Student: How can an antibody grip a surface that mixes acidic and other polar side chains with exposed aromatic rings? Covering the rings could be favourable, but polar groups taken out of water need new partners. The target is a member of the acidic leucine-rich nuclear phosphoprotein 32 family.

Target sequence: LTLRKKIHVKIKIRDGKYVRELVLDNCKSNDGKIEGLTAEFVNLEFLSLINVGLISVSNLPKLPKLKKLELSDNRICGGLDMLAEKLPNLTHLNLSGNKLKDISTLEPLKKLECLKSLDLFNCEVTNLNDYRESVFKLLPQLTYLDGYDREDREAPDSDAEVDGVDEEEEDEGE

Starting antibody Fv: VH: QITLKESGPTLVKPTQTLTLTCTVSGFSLKEYGVNWIRQPPGKALEWLGVIWYTHKKNYNAAFMSRLTITKDNSKNQVVLTMNNMDPVDTATYYCARNAGHLSFIGLDYWGQGTLVTVSS VL: DIQMTQSPSSLSASVGDRVTITCKASQDIRDRLAWYQQKPGKAPKLLIYDADRLDTGVPDRFSGSGYGTDFTFTISSLQPEDIATYFCQQGAGLSITFGQGTKLEIK

Predicted complex (target, then binder):
């Protein structure tokens, strides 16, 4: 099932302006791009695109109410500047299992002023010396990196949002 | 020089709890995760779990009900606790460093392993 | 749970031969595959990670390739010291799975 077709089915069931949560996991993307997702989702608060083969997020529409974005297990290696432009109120970003290599690829995330939680598990960037220190220095707004704060305290359940991945405690070693 | 060494009992009776300690040197547990792996005689490797630098843990689902991995960063020790041992749990137990700080890239340094026999 | 299937289970070859071992994943693991060598009585040694990258100090006669579900490990010219059991390992998700191993012997 392609990403475009799944979105089309969702719109037929419910007008996009009434959709608050959209789960498009395990769909197939065309050429690693987001297609079929439009700005009609004005009230979207949670978007999940886990394992859809994404290389780019450049086609992301403006989603002014989006709080949580799940992009796990894709092939994203950069181009994160669009996130700040399109998702100004984003608080939780999960990029685990992607192709992010260097701290410099995270630079655009500085503009996500509401960003509280970032997950980069299984990304190449986590293999750099002083990785945690570098990310927290780059992103002073960040409270949690990979589920833990600067003092290695685990994120509490209150930060997991009602219907988010954090609510299931998937980051706590299953 | 990076080293890992497993220590603990080599004989355990059925139903008892196994506790193994991995002592590491040449790297910091504040930077690297440590995995536990076992190998029954003549059989394939079986991953048990990992404790990451942030104390985050991942366990093999087949063992998670009786498996606990903990660590003490200041003592350079990672501890495996496995409850309710059975003769089928007889294996060589290894600890191994994860090459990635928070990525399953590969296990780049291994201990020698310790054979644990479970029999009455 | 991602299962890894290696072929063949055992292999006999002569010094100088090209040796090929395959590993198939039960689902898409992208390039998150490692290869290990285990000599008798010893712990495994990491040879290759991310499907095709040699670990430091590994001879260049060893190589790997593949993406998705089908992976290949090759020794371009078998040496006597390459007698071992070889394992693949996936690391795509929240857990590690090993292949069952391929025992390599010299004729």
């Amino acid at each position: 099932l392609t990403l475009r077709k799944k979105i089309h089915v969702k719109i037929k069931i419910r007008d996009g302006k009434y959709v608050r949560e959209l789960v498009l996991d395990n769909c197939k993307s065309n050429d690693g791009k987001i297609e079929g997702l439009t700005a009609e989702f004005v009230n979207l608060e949670f978007l999940s695109l886990i394992n859809v083969g994404l290389i780019s997020v450049s086609n992301l529409p403006k989603l002014p109410k989006l709080k949580k974005l799940e992009l796990s297990d894709n092939r994203i290696c950069g181009g994160l500047d669009m996130l700040a432009e399109k998702l100004p109120n984003l608080t939780h970003l999960n990029l685990s299992g992607n192709k992010l290599k260097d701290i410099s690829t995270l630079e655009p995330l500085k503009k996500l002023e509401c960003l509280k939680s970032l997950d980069l598990f299984n990304c190449e960037v986590t293999n750099l010396n002083d990785y945690r220190e570098s990310v927290f220095k780059l992103l002073p707004q960040l409270t949690y990196l990979d589920g833990y704060d600067r003092e290695d305290r685990e994120a509490p359940d209150s930060d997991a949002e009602v219907d988010g991945v954090d609510e299931e405690e998937e980051d706590e070693g299953e | 020089q990076i080293t890992l060494k497993e220590s603990g009992p080599t004989l355990v009776k059925p139903t008892q709890t196994l506790t193994l300690t991995c002592t590491v040197s040449g790297f910091s547990l504040k930077e690297y995760g440590v995995n536990w792996i076992r190998q029954p005689p003549g059989k394939a490797l079986e991953w048990l779990g990992v404790i990451w630098y942030t104390h985050k843990k991942n366990y093999n689902a087949a063992f998670m009900s009786r498996l606990t991995i903990t660590k003490d960063n200041s003592k350079n020790q990672v501890v495996l606790t496995m409850n309710n041992m059975d003769p089928v749990d007889t294996a060589t137990y290894y600890c191994a460093r994860n090459a990635g700080h928070l990525s399953f890239i590969g296990l780049d340094y291994w201990g020698q392993g310790t054979l644990v026999t479970v029999s009455s | 749970d991602i299962q890894m299937t290696q072929s063949p289970s055992s292999l006999s070859a002569s010094v100088g031969d090209r040796v090929t071992i395959t590993c198939k994943a039960s689902q898409d693991i992208r390039d998150r595959l490692a290869w290990y060598q285990q000599k008798p009585g010893k712990a495994p040694k990491l040879l290759i990670y991310d499907a095709d990258r040699l670990d430091t100090g590994v001879p260049d006669r060893f190589s790997g390739s593949g993406y998705g579900t089908d992976f290949t490990f090759t020794i371009s010219s078998l040496q006597p010291e390459d007698i071992a059991t070889y394992f693949c390992q996936q690391g795509a998700g929240l857990s590690i799975t090993f292949g069952q191993g391929t025992k390599l012997e010299i004729k």

Tutor: All structures and binding effects here come from computation rather than experiment. Numbering is sequential along each chain. Antibody residues are marked heavy-chain or light-chain, and the rest belong to the target.

Student: How does heavy-chain His101Glu affect recognition of the target?

Tutor: Predicted recognition suffers greatly. The histidine, in CDR-H3, lies against Thr126 and Asn127 and hydrogen-bonds with the latter. Glutamate yields no reliable bound structure, perhaps because its charge suits this acidic target poorly.

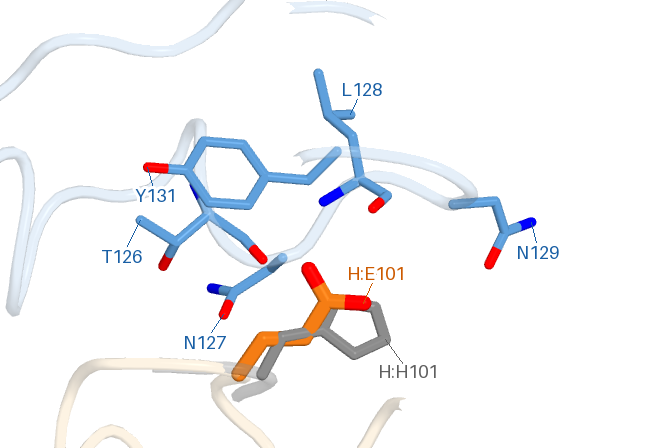
Heavy-chain His101Glu overlaid on the earlier pose near Thr126 and Asn127, with the old side chain gray, the new one orange and target residues blue. Throughout, dashed lines are the polar contacts of just the one model drawn; a bond that most other predictions lack is treated as absent in the text.

Student: Is heavy-chain Ile105Tyr an upgrade or a downgrade?

Tutor: Neither; it is a predicted sideways move. Isoleucine only grazes Asn127, whereas tyrosine packs and hydrogen-bonds with both Glu124 and Asn127. Those bonds may merely repay the cost of displacing water, and isoleucine stays.

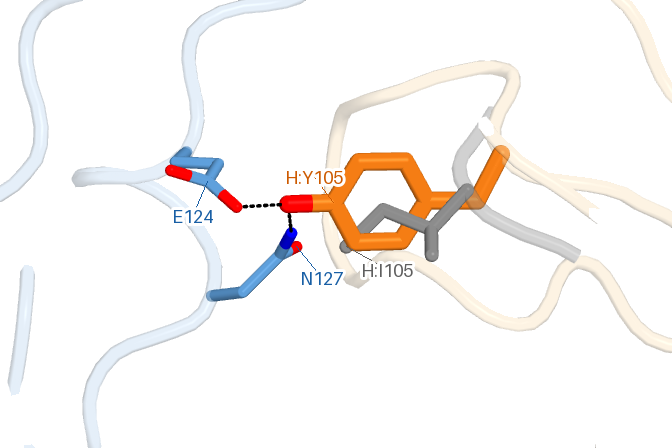
Heavy-chain Ile105Tyr beside Glu124 and Asn127.

Student: Would heavy-chain Lys56Val + His101Leu + Ile105Thr be a stronger or weaker candidate?

Tutor: Much weaker, the prediction suggests. The original residues touch Phe121, Tyr148, Thr126 and Asn127, but this design has no dependable placement on the target, and no single replacement can be blamed.

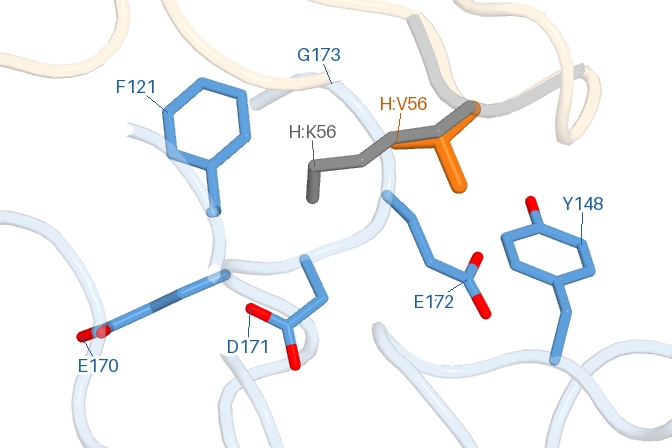
Heavy-chain Lys56Val overlaid on the earlier pose near Phe121 and Tyr148.

Student: Is light-chain Arg32Asn harmful or helpful?

Tutor: Neither, as modelled. This CDR-L1 arginine hydrogen-bonds to the backbones of Asn98 and Asn122 but sits near the like charge of Lys99. Asparagine just brushes Lys99, and the antibody shifts. Lost bonds and relieved repulsion may cancel, so the start remains the best design so far.

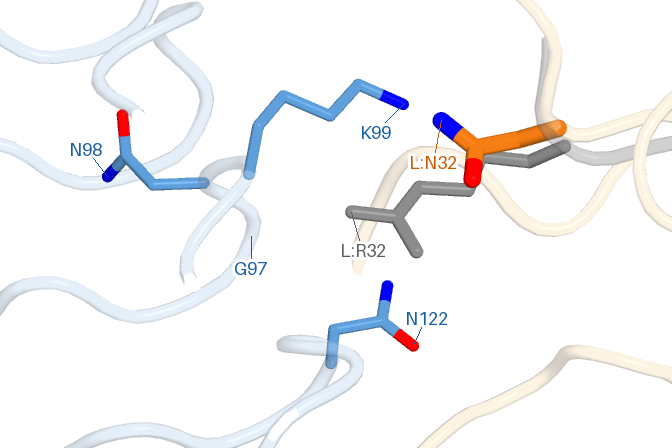
Light-chain Arg32Asn with Asn98, Lys99 and Asn122.

Student: Does heavy-chain Tyr53Phe + heavy-chain Ser103Pro + light-chain Leu94His bind more tightly?

Tutor: No, predicted binding is far weaker. The original residues rest against Arg132, Asn122 and Phe121, respectively, and no convincing complex emerges after the change. Proline might distort CDR-H3, but its effect is not isolated.

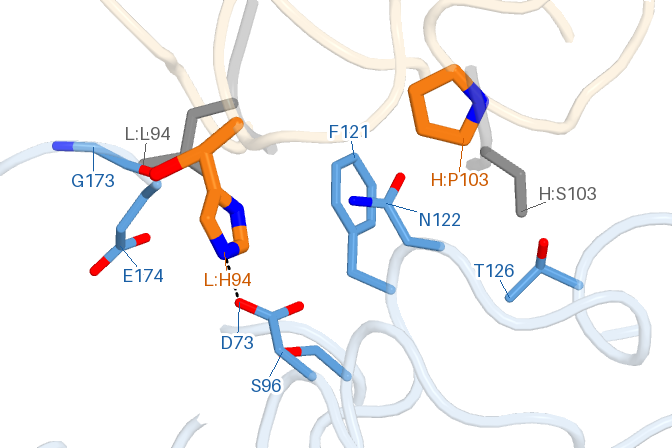
Heavy-chain Ser103Pro and light-chain Leu94His near Phe121 and Asn122.

Student: Does heavy-chain Lys56Arg bind less well than the best design so far?

Tutor: No, it is predicted to bind far better, and it carries forward. The CDR-H2 lysine contacts Phe121 and Tyr148. Arginine still lies against Phe121 while forming a salt bridge with Asp119 and a hydrogen bond to the Asp146 backbone. Its longer, forked side chain probably reaches partners that lysine cannot.

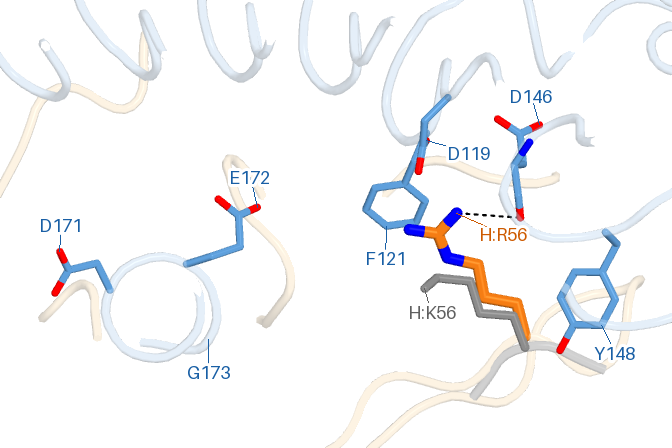
Heavy-chain Lys56Arg among Asp119, Phe121, Asp146 and Tyr148.

Student: What does heavy-chain Leu102Tyr do to recognition?

Tutor: Computed recognition suffers badly. Both residues pack against Phe121, Thr126 and Asp146 and share a backbone hydrogen bond with Asn122. However, heavy-chain Arg56 loses its packing on Phe121. The larger ring may disturb this patch, outweighing a new salt bridge from light-chain Arg53 to Glu124.

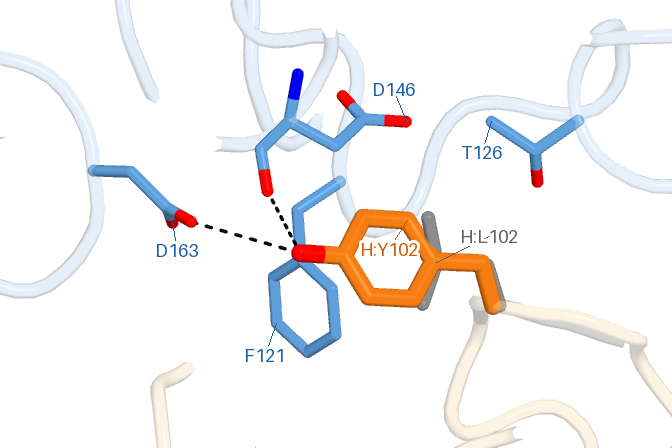
Heavy-chain Leu102Tyr with Phe121, Thr126 and Asp146.

Student: Is heavy-chain His55Met + Arg56His + Leu102Tyr an upgrade or a downgrade?

Tutor: A large predicted downgrade. Heavy-chain position 55 hardly reaches Tyr148 either way. Histidine at 56 leans on Tyr148 without arginine's salt bridge, tyrosine at 102 keeps leucine's partners, and the antibody shifts. Either of those two replacements could contribute.

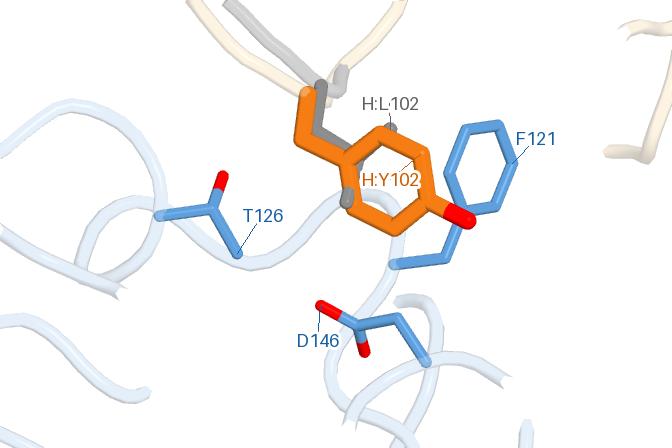
Heavy-chain Leu102Tyr in the combined design, beside Phe121, Thr126 and Asp146.

Student: Would light-chain Asp28Leu make a stronger or weaker candidate?

Tutor: Far weaker, by prediction. Aspartate only skims Asn51, and leucine makes no lasting contact, which explains little. The effect may be indirect, since light-chain Arg30 stops packing against Asp73, and light-chain Tyr67 against Arg75.

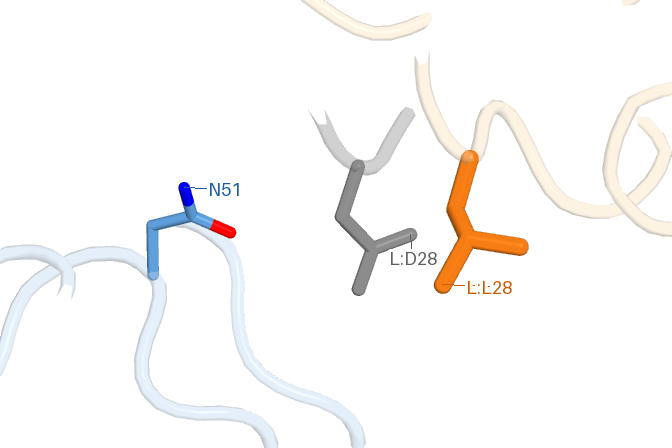
Light-chain Asp28Leu near Asn51.

Student: Is heavy-chain His101Glu + heavy-chain Leu102Tyr + light-chain Arg30Ser harmful or helpful?

Tutor: Very harmful, as computed. No trustworthy complex forms. Serine cannot reproduce the arginine's salt bridge with Asp73, but both heavy-chain replacements already fare badly alone, so its share is unknown.

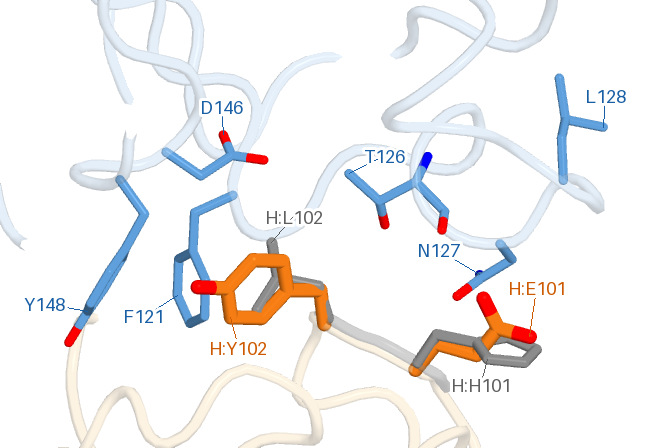
Heavy-chain His101Glu + Leu102Tyr overlaid on the earlier pose near Phe121, Thr126 and Asn127.

Student: Does heavy-chain Ser103Gln bind more tightly than the best design so far?

Tutor: Yes, modelled binding is tighter, and the replacement is kept. Serine already touches Asn122 and hydrogen-bonds to Asn127. Glutamine does both and adds a bond to the Asn122 backbone, while light-chain Arg32 loses its own bond there. The longer amide plausibly spans this polar stretch better.

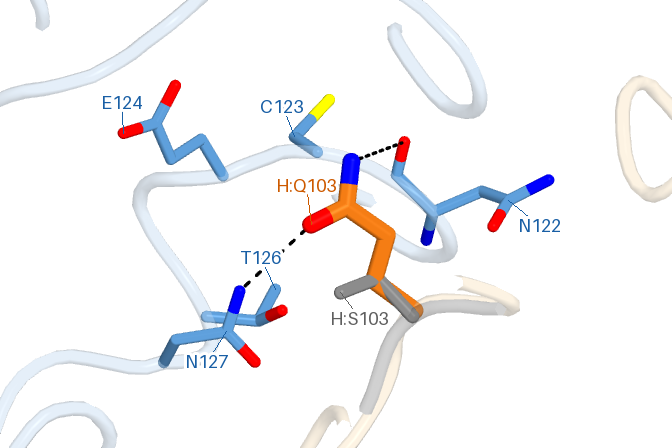
Heavy-chain Ser103Gln with Asn122 and Asn127.

Student: Does heavy-chain His101Gln bind less well?

Tutor: Yes, less well in the prediction. Its backbone still bonds to Asn127, and glutamine adds a bond to the Thr126 backbone, but histidine's packing against Asn127 disappears. The ring's fit may matter more than the extra bond.

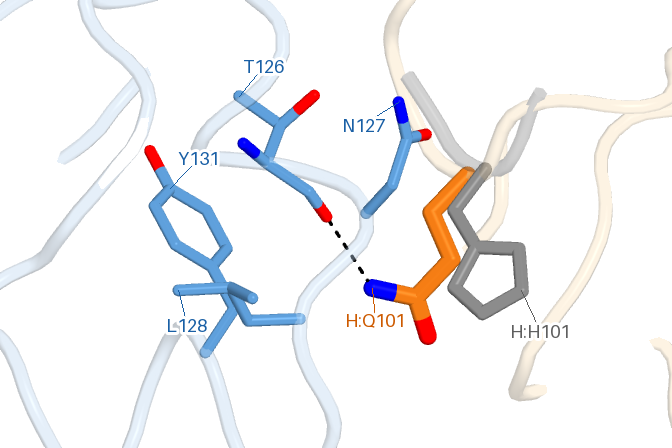
Heavy-chain His101Gln beside Thr126 and Asn127.

Student: How does recognition respond to heavy-chain Arg56Tyr?

Tutor: It is expected to suffer severely. Tyrosine rests on Tyr148, giving up arginine's contacts with Asp119, Phe121 and Asp146, and the antibody moves. A neutral ring apparently cannot stand in for that charged reach.

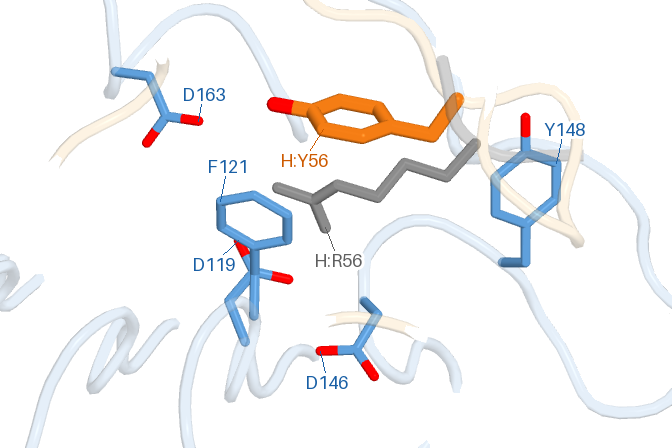
Heavy-chain Arg56Tyr among Asp119, Phe121, Asp146 and Tyr148.

Student: Is heavy-chain Lys57Tyr + Asn58His + Phe104Tyr an upgrade or a downgrade?

Tutor: A predicted upgrade, and all three carry forward. Heavy-chain position 57 has no persistent contact either way. At 58, histidine packs against Phe121, which asparagine scarcely reaches. At 104, tyrosine preserves the Phe121 packing and the backbone bond to Asn122. Fuller coverage of Phe121 may explain the gain, though no replacement can be credited alone.

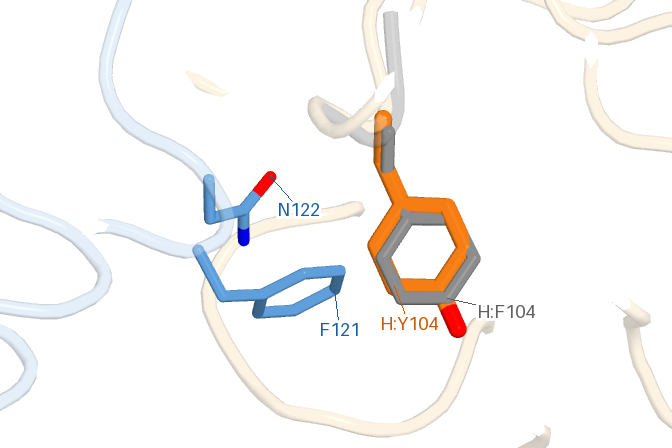
Heavy-chain Phe104Tyr with Phe121 and Asn122.

Student: Would heavy-chain His101Leu + light-chain Gly91Gln + light-chain Ala92Tyr be stronger or weaker?

Tutor: Much weaker, as modelled. Leucine retains the Asn127 contacts. In CDR-L3, glutamine loses glycine's backbone bond to Asn122, while tyrosine gains contacts with Asn51 and Asp73. Light-chain Arg30 loses packing and a hydrogen bond at Asp73. Crowding is possible, but the causes cannot be separated.

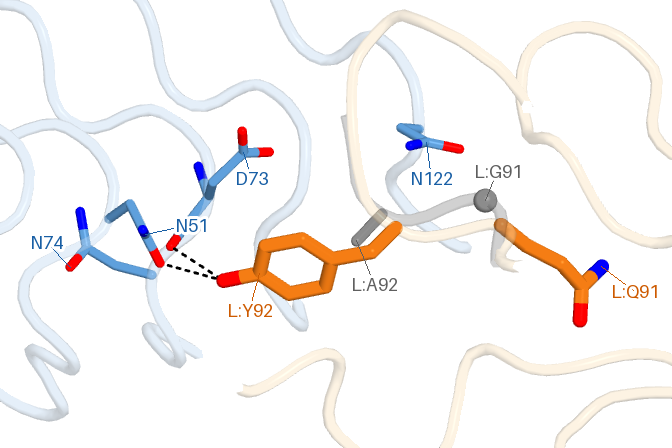
Light-chain Gly91Gln + Ala92Tyr near Asn51, Asp73 and Asn122.

Student: Does heavy-chain Arg56Phe + His101Leu + Leu102Phe harm or help?

Tutor: It greatly harms predicted binding. No credible bound arrangement remains. Phenylalanine cannot form the Asp119 salt bridge, though the changes facing Asn127 and Phe121 may also matter.

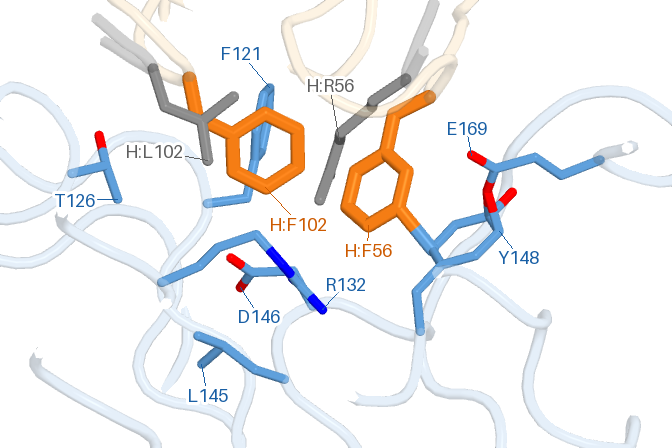
Heavy-chain Arg56Phe + Leu102Phe near Phe121, Thr126, Asp146 and Tyr148.

Student: Which design is best overall?

Tutor: The one carrying heavy-chain Lys56Arg + Lys57Tyr + Asn58His + Ser103Gln + Phe104Tyr. It is predicted to bind far better than the start, with a confidently modelled interface.

Its sequence: VH: QITLKESGPTLVKPTQTLTLTCTVSGFSLKEYGVNWIRQPPGKALEWLGVIWYTHRYHYNAAFMSRLTITKDNSKNQVVLTMNNMDPVDTATYYCARNAGHLQYIGLDYWGQGTLVTVSS VL: DIQMTQSPSSLSASVGDRVTITCKASQDIRDRLAWYQQKPGKAPKLLIYDADRLDTGVPDRFSGSGYGTDFTFTISSLQPEDIATYFCQQGAGLSITFGQGTKLEIK

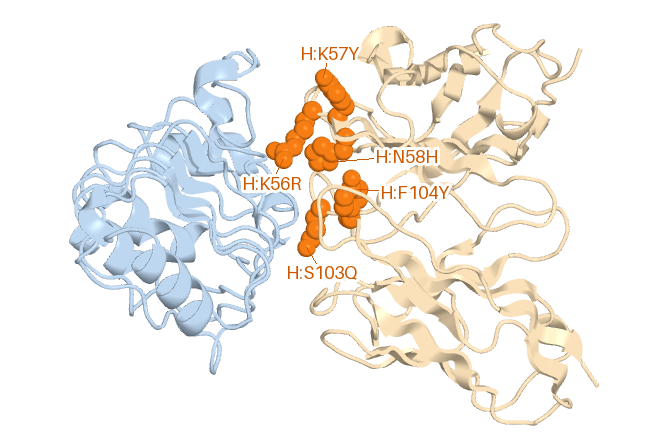
The final complex, with the target pale blue, the binder pale orange and side chains that differ from the start as orange spheres.

Student: What does this target want from a binder?

Tutor: The predictions favour surrounding Phe121 with rings and nonpolar side chains: heavy-chain Trp52, His58, Leu102 and Tyr104, plus light-chain Leu94. Beside that patch, they strongly prefer heavy-chain Arg56, which reaches Asp119 and the Asp146 backbone.

Along Asn122 and Asn127, they favour heavy-chain His101 and Gln103, with small light-chain residues at 91 to 93 offering backbone hydrogen bonds. Light-chain Asp28, which pairs with Arg75 in the final design, and light-chain Arg30 hold the stretch from Asp73 to Arg75.

They disfavour tyrosine at heavy-chain 56 or 102, glutamate or glutamine at heavy-chain 101, and leucine at light-chain 28. Extra contacts alone do not ensure a predicted gain: the favoured designs add suitable partners while preserving the packing around Phe121.